User: The target is a malectin domain-containing protein from an unclassified Pseudanabaena, possibly just one domain of it: MSTADARTCTPLQVVGGSGTQVEKKITPGGTLLTNDNWNTDFAVPSGTNFNRYVAAITPKDNANYSIKFFLKYSNNTVDKYYDQTSALKKGKLLLISGEPRARESPYQINILVGGLEAIGTEYSLTVSGCY

The starting design is a 75-residue minibinder: QNLPYREDVDDLQLEFILREVEEIGGDRGIAPRELARLSDAELRSIVRAVLRFLRTLGFEFPEDVVFERVAARVR

Structure prediction before any mutation:
Amino acid sequence: MSTADARTCTPLQVVGGSGTQVEKKITPGGTLLTNDNWNTDFAVPSGTNFNRYVAAITPKDNANYSIKFFLKYSNNTVDKYYDQTSALKKGKLLLISGEPRARESPYQINILVGGLEAIGTEYSLTVSGCY
Amino acid sequence: QNLPYREDVDDLQLEFILREVEEIGGDRGIAPRELARLSDAELRSIVRAVLRFLRTLGFEFPEDVVFERVAARVR
């Protein structure tokens, strides 16, 4: 009981891909409307009741990265927990967290990692749900 | 002489850690402005809890460096 502050975290699956870890190269916005390359969605399993979501981003290059972090809900609403352009250093982890609404679980987490100054650079990314 | 470019904890990482320190402090009934009054042992206990959390995510940070950086910011 006295050790109840230990959290258990579970990596989330990438939507439209395989596994839980993303390795991406940032490309220019495509002629296909938006910068889909810059966005990654992670699936939240139903019934998990996570009380925190943590994104972990490791840049593979020094650059100014545009980064946004969203919790997406089935009623077409989102909560934004990060929206900055940050100068990141190769190999230096960035951590971002957000807490879900009371008694309501998101169905997906969205991370945007991009920006014109970061085109051609690479990064790795995971998102975890934690209790 | 310091070794500043060999930091094991940068400013953005520290920003995340400080927010987590405030969260755990609040769970323990300590308001953010009260963090400055904690003993070294009390503050280090909170820092250890934050670092335990980060280990469950798969990330390790050096406790002494983190403690010194946190203490400098809250005091």

How does it sit on the target?

Expert: All structures and binding effects here are computed, with no binder made or tested. On binder helix 1, L12 and F16 lie against the target strand spanning L94 to S97, while E20 and R28 form salt bridges with target R52 and D5. Helix 3 sets F53 and L57 around target C9, and the following loop lays F59 and F61 against target L93. Each variant is compared with the template, meaning the best design so far.

User: What does F53→D do?

Expert: Binder F53 rests against target R7, C9, R52 and C130. The calculation strongly disfavors the mutation and finds no reliable binding arrangement. Despite the nearby arginines, a small carboxylate probably cannot replace the ring's broad nonpolar surface.

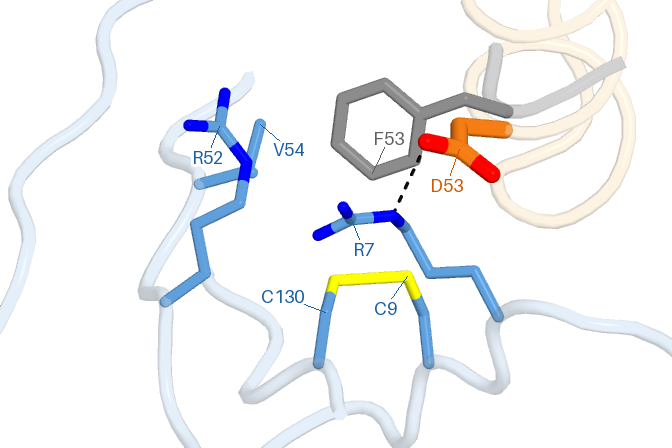
F53→D, with the old side chain gray, the new one orange, and target R7, C9, R52 and C130 blue. Only one of the repeated predictions is pictured each time, with dashes for its possible hydrogen bonds; a bond that most other predictions lack is treated as absent in the text.

User: And R6→I?

Expert: Binder R6, in the opening loop, has no lasting target contact. The variant scores about level with the template and is not kept. Isoleucine finds no partner either.

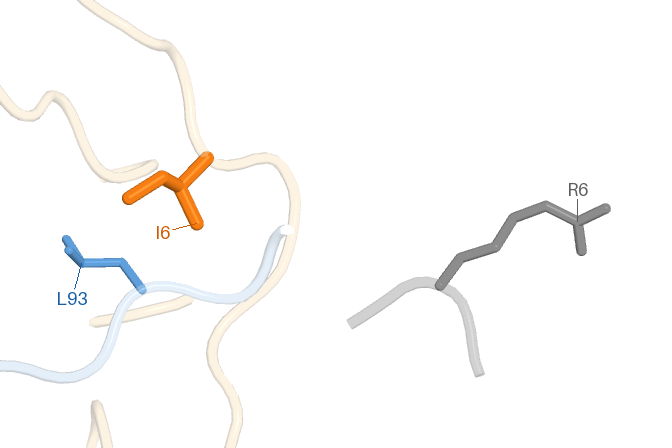
R6→I near target L93, with the old binder overlaid on the new pose.

User: What about R6→F/L12→K/D27→E/T56→S?

Expert: Binder R6 and D27 lack steady contacts, L12 touches target L94, and T56 grazes target R7 and C9. This variant scores above the template and replaces it. F6 now covers target L93, and K12 lies along target L88 and L94 while hydrogen bonding to the backbone of A87. The longer E27 forms a salt bridge with target R7, and S56 hydrogen bonds to the target backbone at R7 and C9. Binder I24 also meets target R7, while binder D10 leaves target K92. Any of the mutations could contribute.

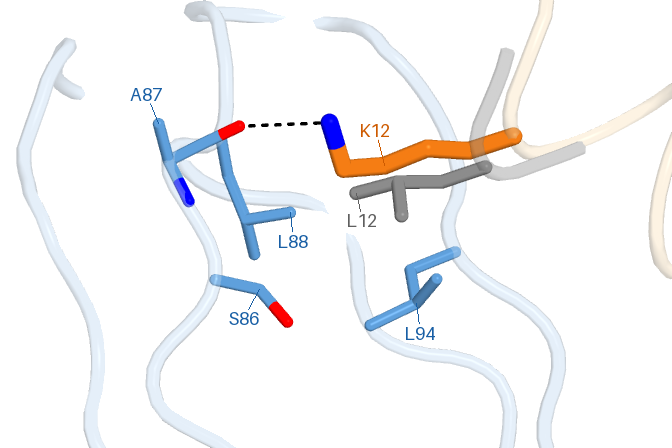
L12→K beside target A87, L88 and L94.

User: How does F16→H fare?

Expert: Binder F16 now sits on target V54, L95 and I96. Histidine is predicted to impair binding severely, and the binder cannot be placed with confidence. A smaller, polar ring likely suits this hydrophobic patch poorly.

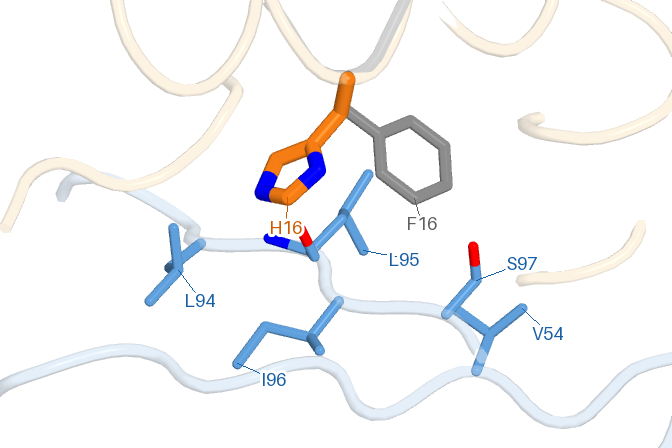
F16→H overlaid on the template's pose, with target V54, L95 and I96.

User: What happens with F59→Y?

Expert: Binder F59 reaches from its loop to target A56, L93 and L95. Tyrosine is predicted to be tolerated, with no clear gain, so F59 stays. The ring still covers target A56 and L93, which may suffice, although it loses L95 and binder I24 loses target R7.

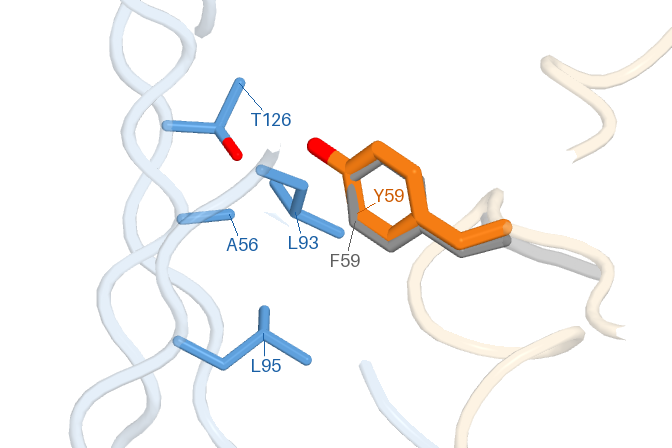
F59→Y among target A56, L93 and L95.

User: And K12→M/Q13→V/F16→W/L54→E?

Expert: Binder K12 and Q13 hydrogen bond to the target backbone at A87 and L93, F16 occupies the hydrophobic patch, and L54 skims target L95. The combination underperforms in silico. M12 and V13 keep nonpolar contacts, but their side chains cannot make those bonds. W16 hydrogen bonds to target S97 but leaves I96. Lost bonds or the bulkier ring could be responsible.

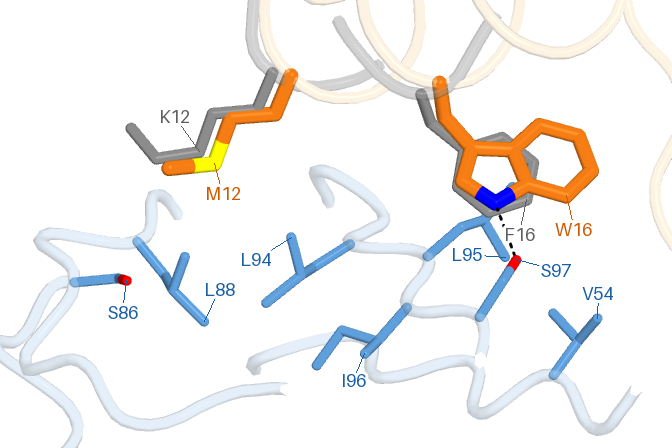
F16→W and K12→M with target V54, L88, L94, L95 and S97.

User: What of F16→D/I24→V/E27→A/F61→Y?

Expert: Besides F16 on its patch, this involves binder I24 and E27, both on target R7, and F61, which brushes target L93. The variant scores far below the template, with no dependable pose. A charge on the hydrophobic patch is a plausible cause, though the other mutations may share the blame.

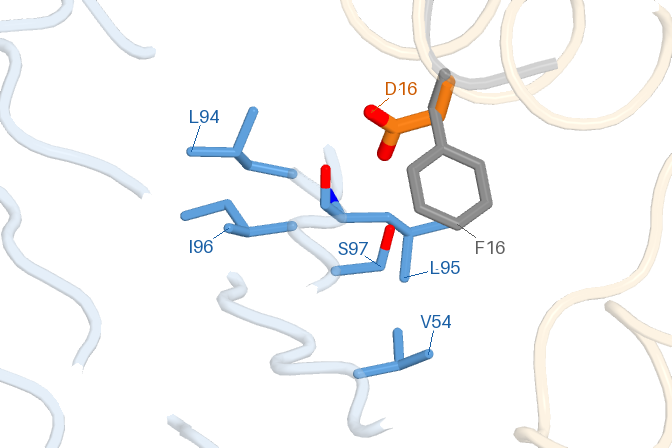
F16→D overlaid on the template's pose, with target V54, L95 and I96.

User: What does S56→T do?

Expert: Binder S56, in helix 3, hydrogen bonds to the backbone of target R7 and C9. Restoring threonine is disfavored by the calculation. It only grazes those residues, and binder K12 and I24 lose contacts too. The extra methyl group may keep the hydroxyl from the backbone, suggesting that serine contributed to the earlier gain.

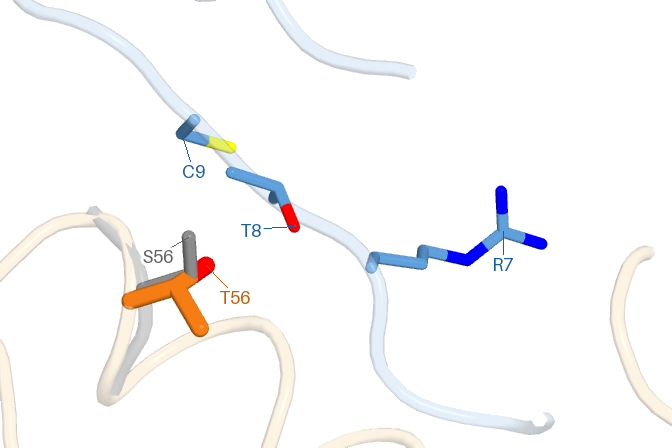
S56→T beside target R7, T8 and C9.

User: How about K12→H/F16→Y/E20→T/F61→L?

Expert: Binder K12 contacts target A87, L88 and L94, and F16 covers its patch. Binder E20 pairs with target R52, and F61 lightly meets target L93. Together the mutations are predicted to impair binding. H12 preserves lysine's contacts, and Y16 trades target V54 for a hydrogen bond to S97, but T20 and L61 hold nothing steadily. The missing salt bridge may matter, though its effect is not isolated.

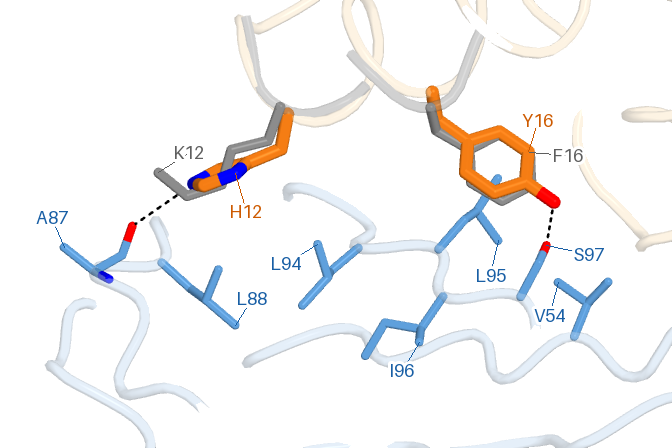
F16→Y and K12→H with target V54, A87, L88, L95 and S97.

User: And F16→S?

Expert: This removes the binder's ring from target V54, L95 and I96. It is predicted to be highly damaging, and no convincing complex emerges. Serine is presumably too small and polar to cover them.

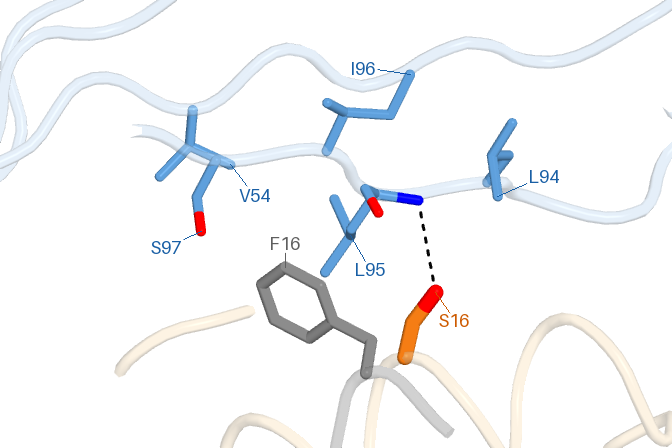
F16→S facing target V54, L95 and I96.

User: What about L57→M?

Expert: Binder L57 nestles against target C9 and V54. Methionine scores below the template. It keeps both contacts and reaches target S128, but neighboring binder S56 loses its bond to target R7 and its packing against C9. The longer side chain may unsettle that close fit.

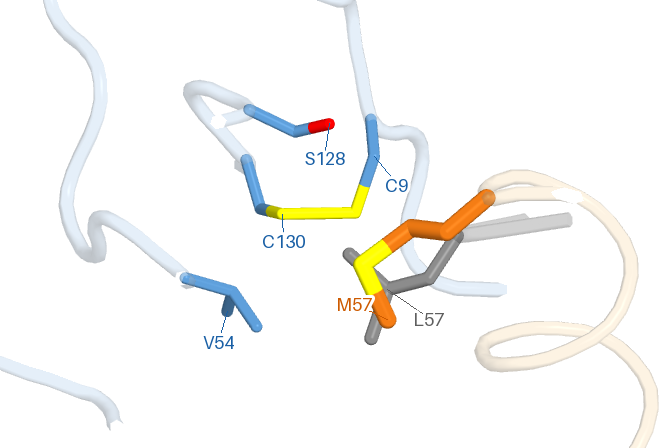
L57→M among target C9, V54, S128 and C130.

User: How does E27→D/L54→R/L57→F/F61→V compare?

Expert: Binder E27 pairs with target R7, L57 meets target C9 and V54, and L54 and F61 skim target L95 and L93, respectively. The variant underperforms badly in silico, leaving its placement uncertain. Crowding at position 57 or a charge near target L95 could be at fault, but there are no contacts to settle it.

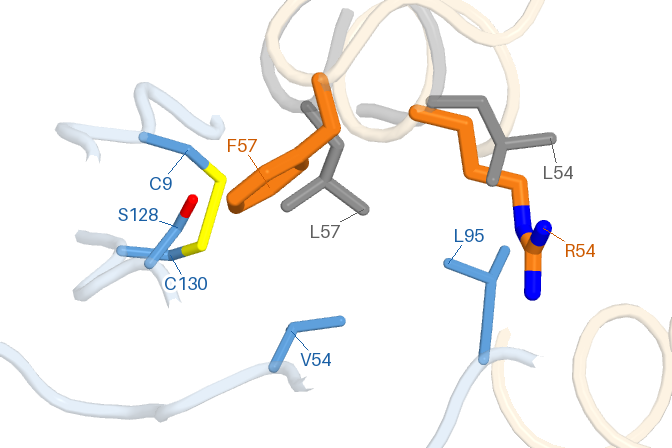
L57→F and L54→R overlaid on the template's pose, with target C9, V54 and L95.

User: What happens with F16→V?

Expert: Valine replaces the ring lying on target V54, L95 and I96. The calculation heavily disfavors it and yields no trustworthy pose. Being hydrophobic is apparently not enough without phenylalanine's reach and flat face.

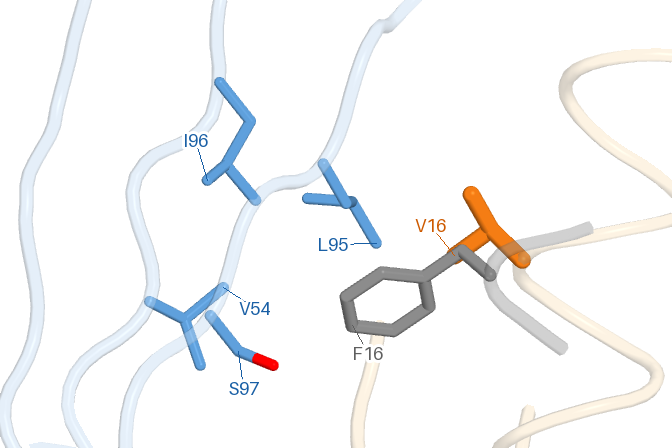
F16→V opposite target V54, L95 and I96.

User: And Q13→A?

Expert: Binder Q13, in helix 1, hydrogen bonds to the backbone of target L93. Alanine is predicted to improve binding, and this variant becomes the template. A13 only brushes that leucine. Binder D10 regains target K92, while K12 loses its bond to target A87 and F59 leaves target L95. These contacts do not readily explain the gain, though alanine's preference for helices may help.

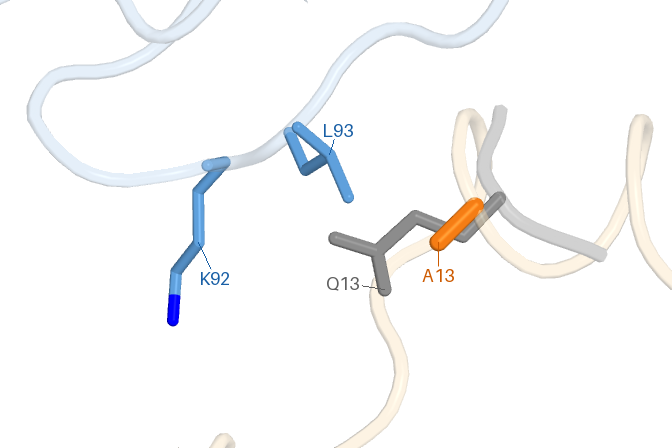
Q13→A beside target K92 and L93.

User: What of A13→Y/I24→D/E27→R/S56→E?

Expert: Binder A13 and I24 graze target L93 and D5, E27 contacts target A4 and R7, and S56 bonds to the backbone of target C9. This set is predicted to be very damaging, with no credible docking. R27 might repel target R7, and larger residues might not fit at 13 and 56, but these effects cannot be separated.

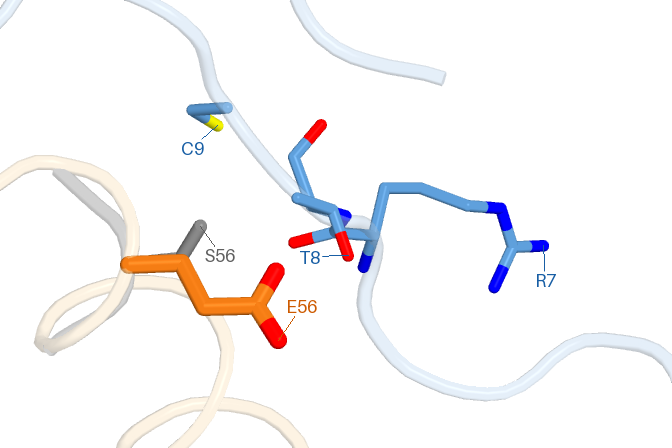
S56→E overlaid on the template's pose, with target R7, T8 and C9.

User: What does A71→K do?

Expert: Binder A71, in helix 4, makes no persistent target contact. Predicted binding is essentially unchanged, so the template stays. Lysine also finds no partner, as expected away from the interface.

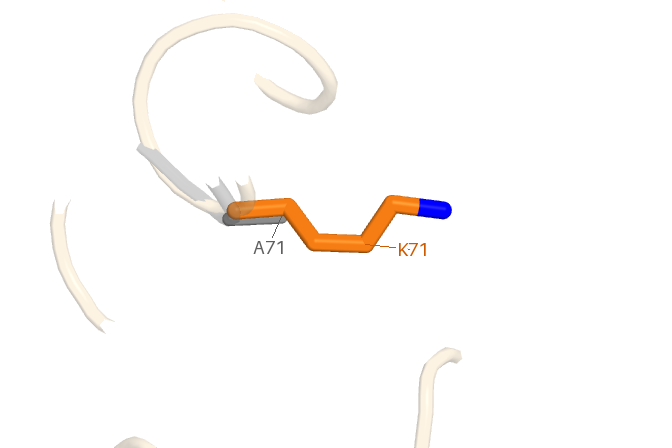
A71→K, with no target residue close enough to draw.

User: And P4→K?

Expert: Binder P4, in the opening loop, has no steady hold on the target. Lysine is predicted to be advantageous and is carried forward. It just reaches target T58 and G91, too lightly to explain the result. Removing proline might let the loop settle differently.

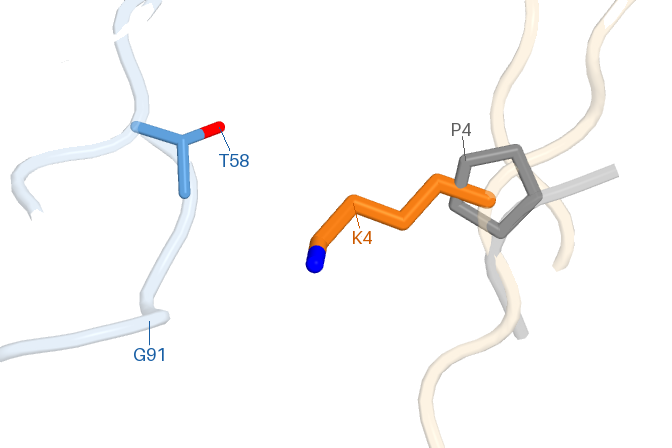
P4→K near target T58 and G91.

User: Which design is best overall?

Expert: The one carrying P4→K/R6→F/L12→K/Q13→A/D27→E/T56→S, which scores far above the start and has a confidently predicted interface: QNLKYFEDVDDKALEFILREVEEIGGERGIAPRELARLSDAELRSIVRAVLRFLRSLGFEFPEDVVFERVAARVR

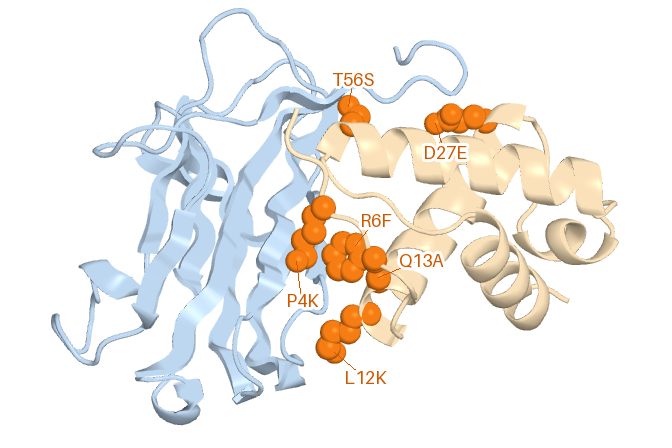
The final complex, with the target pale blue, the binder pale orange and the mutated side chains as orange spheres.

User: So what does this target want from a binder?

Expert: The predictions favor a hydrophobic center, with binder F16 on target V54 and L95, F53 on the patch around target C9 and C130, and leucine at 57. They prefer serine to threonine at 56, close to the target backbone, and alanine to glutamine at 13. Binder rings at 6, 59 and 61 surround target L93, with tyrosine tolerated at 59, and K12 lies along target L88 and L94. At the edges, lysine is favored over proline at 4, binder E20, E23 and E27 complement target R7 and R52, and binder R28 pairs with target D5, although no variant isolates those salt bridges.

The calculations argue most strongly against small or polar residues at 16 and aspartate at 53. Methionine at 57 is also disfavored, while tryptophan and tyrosine at 16 appear only in combinations that underperform.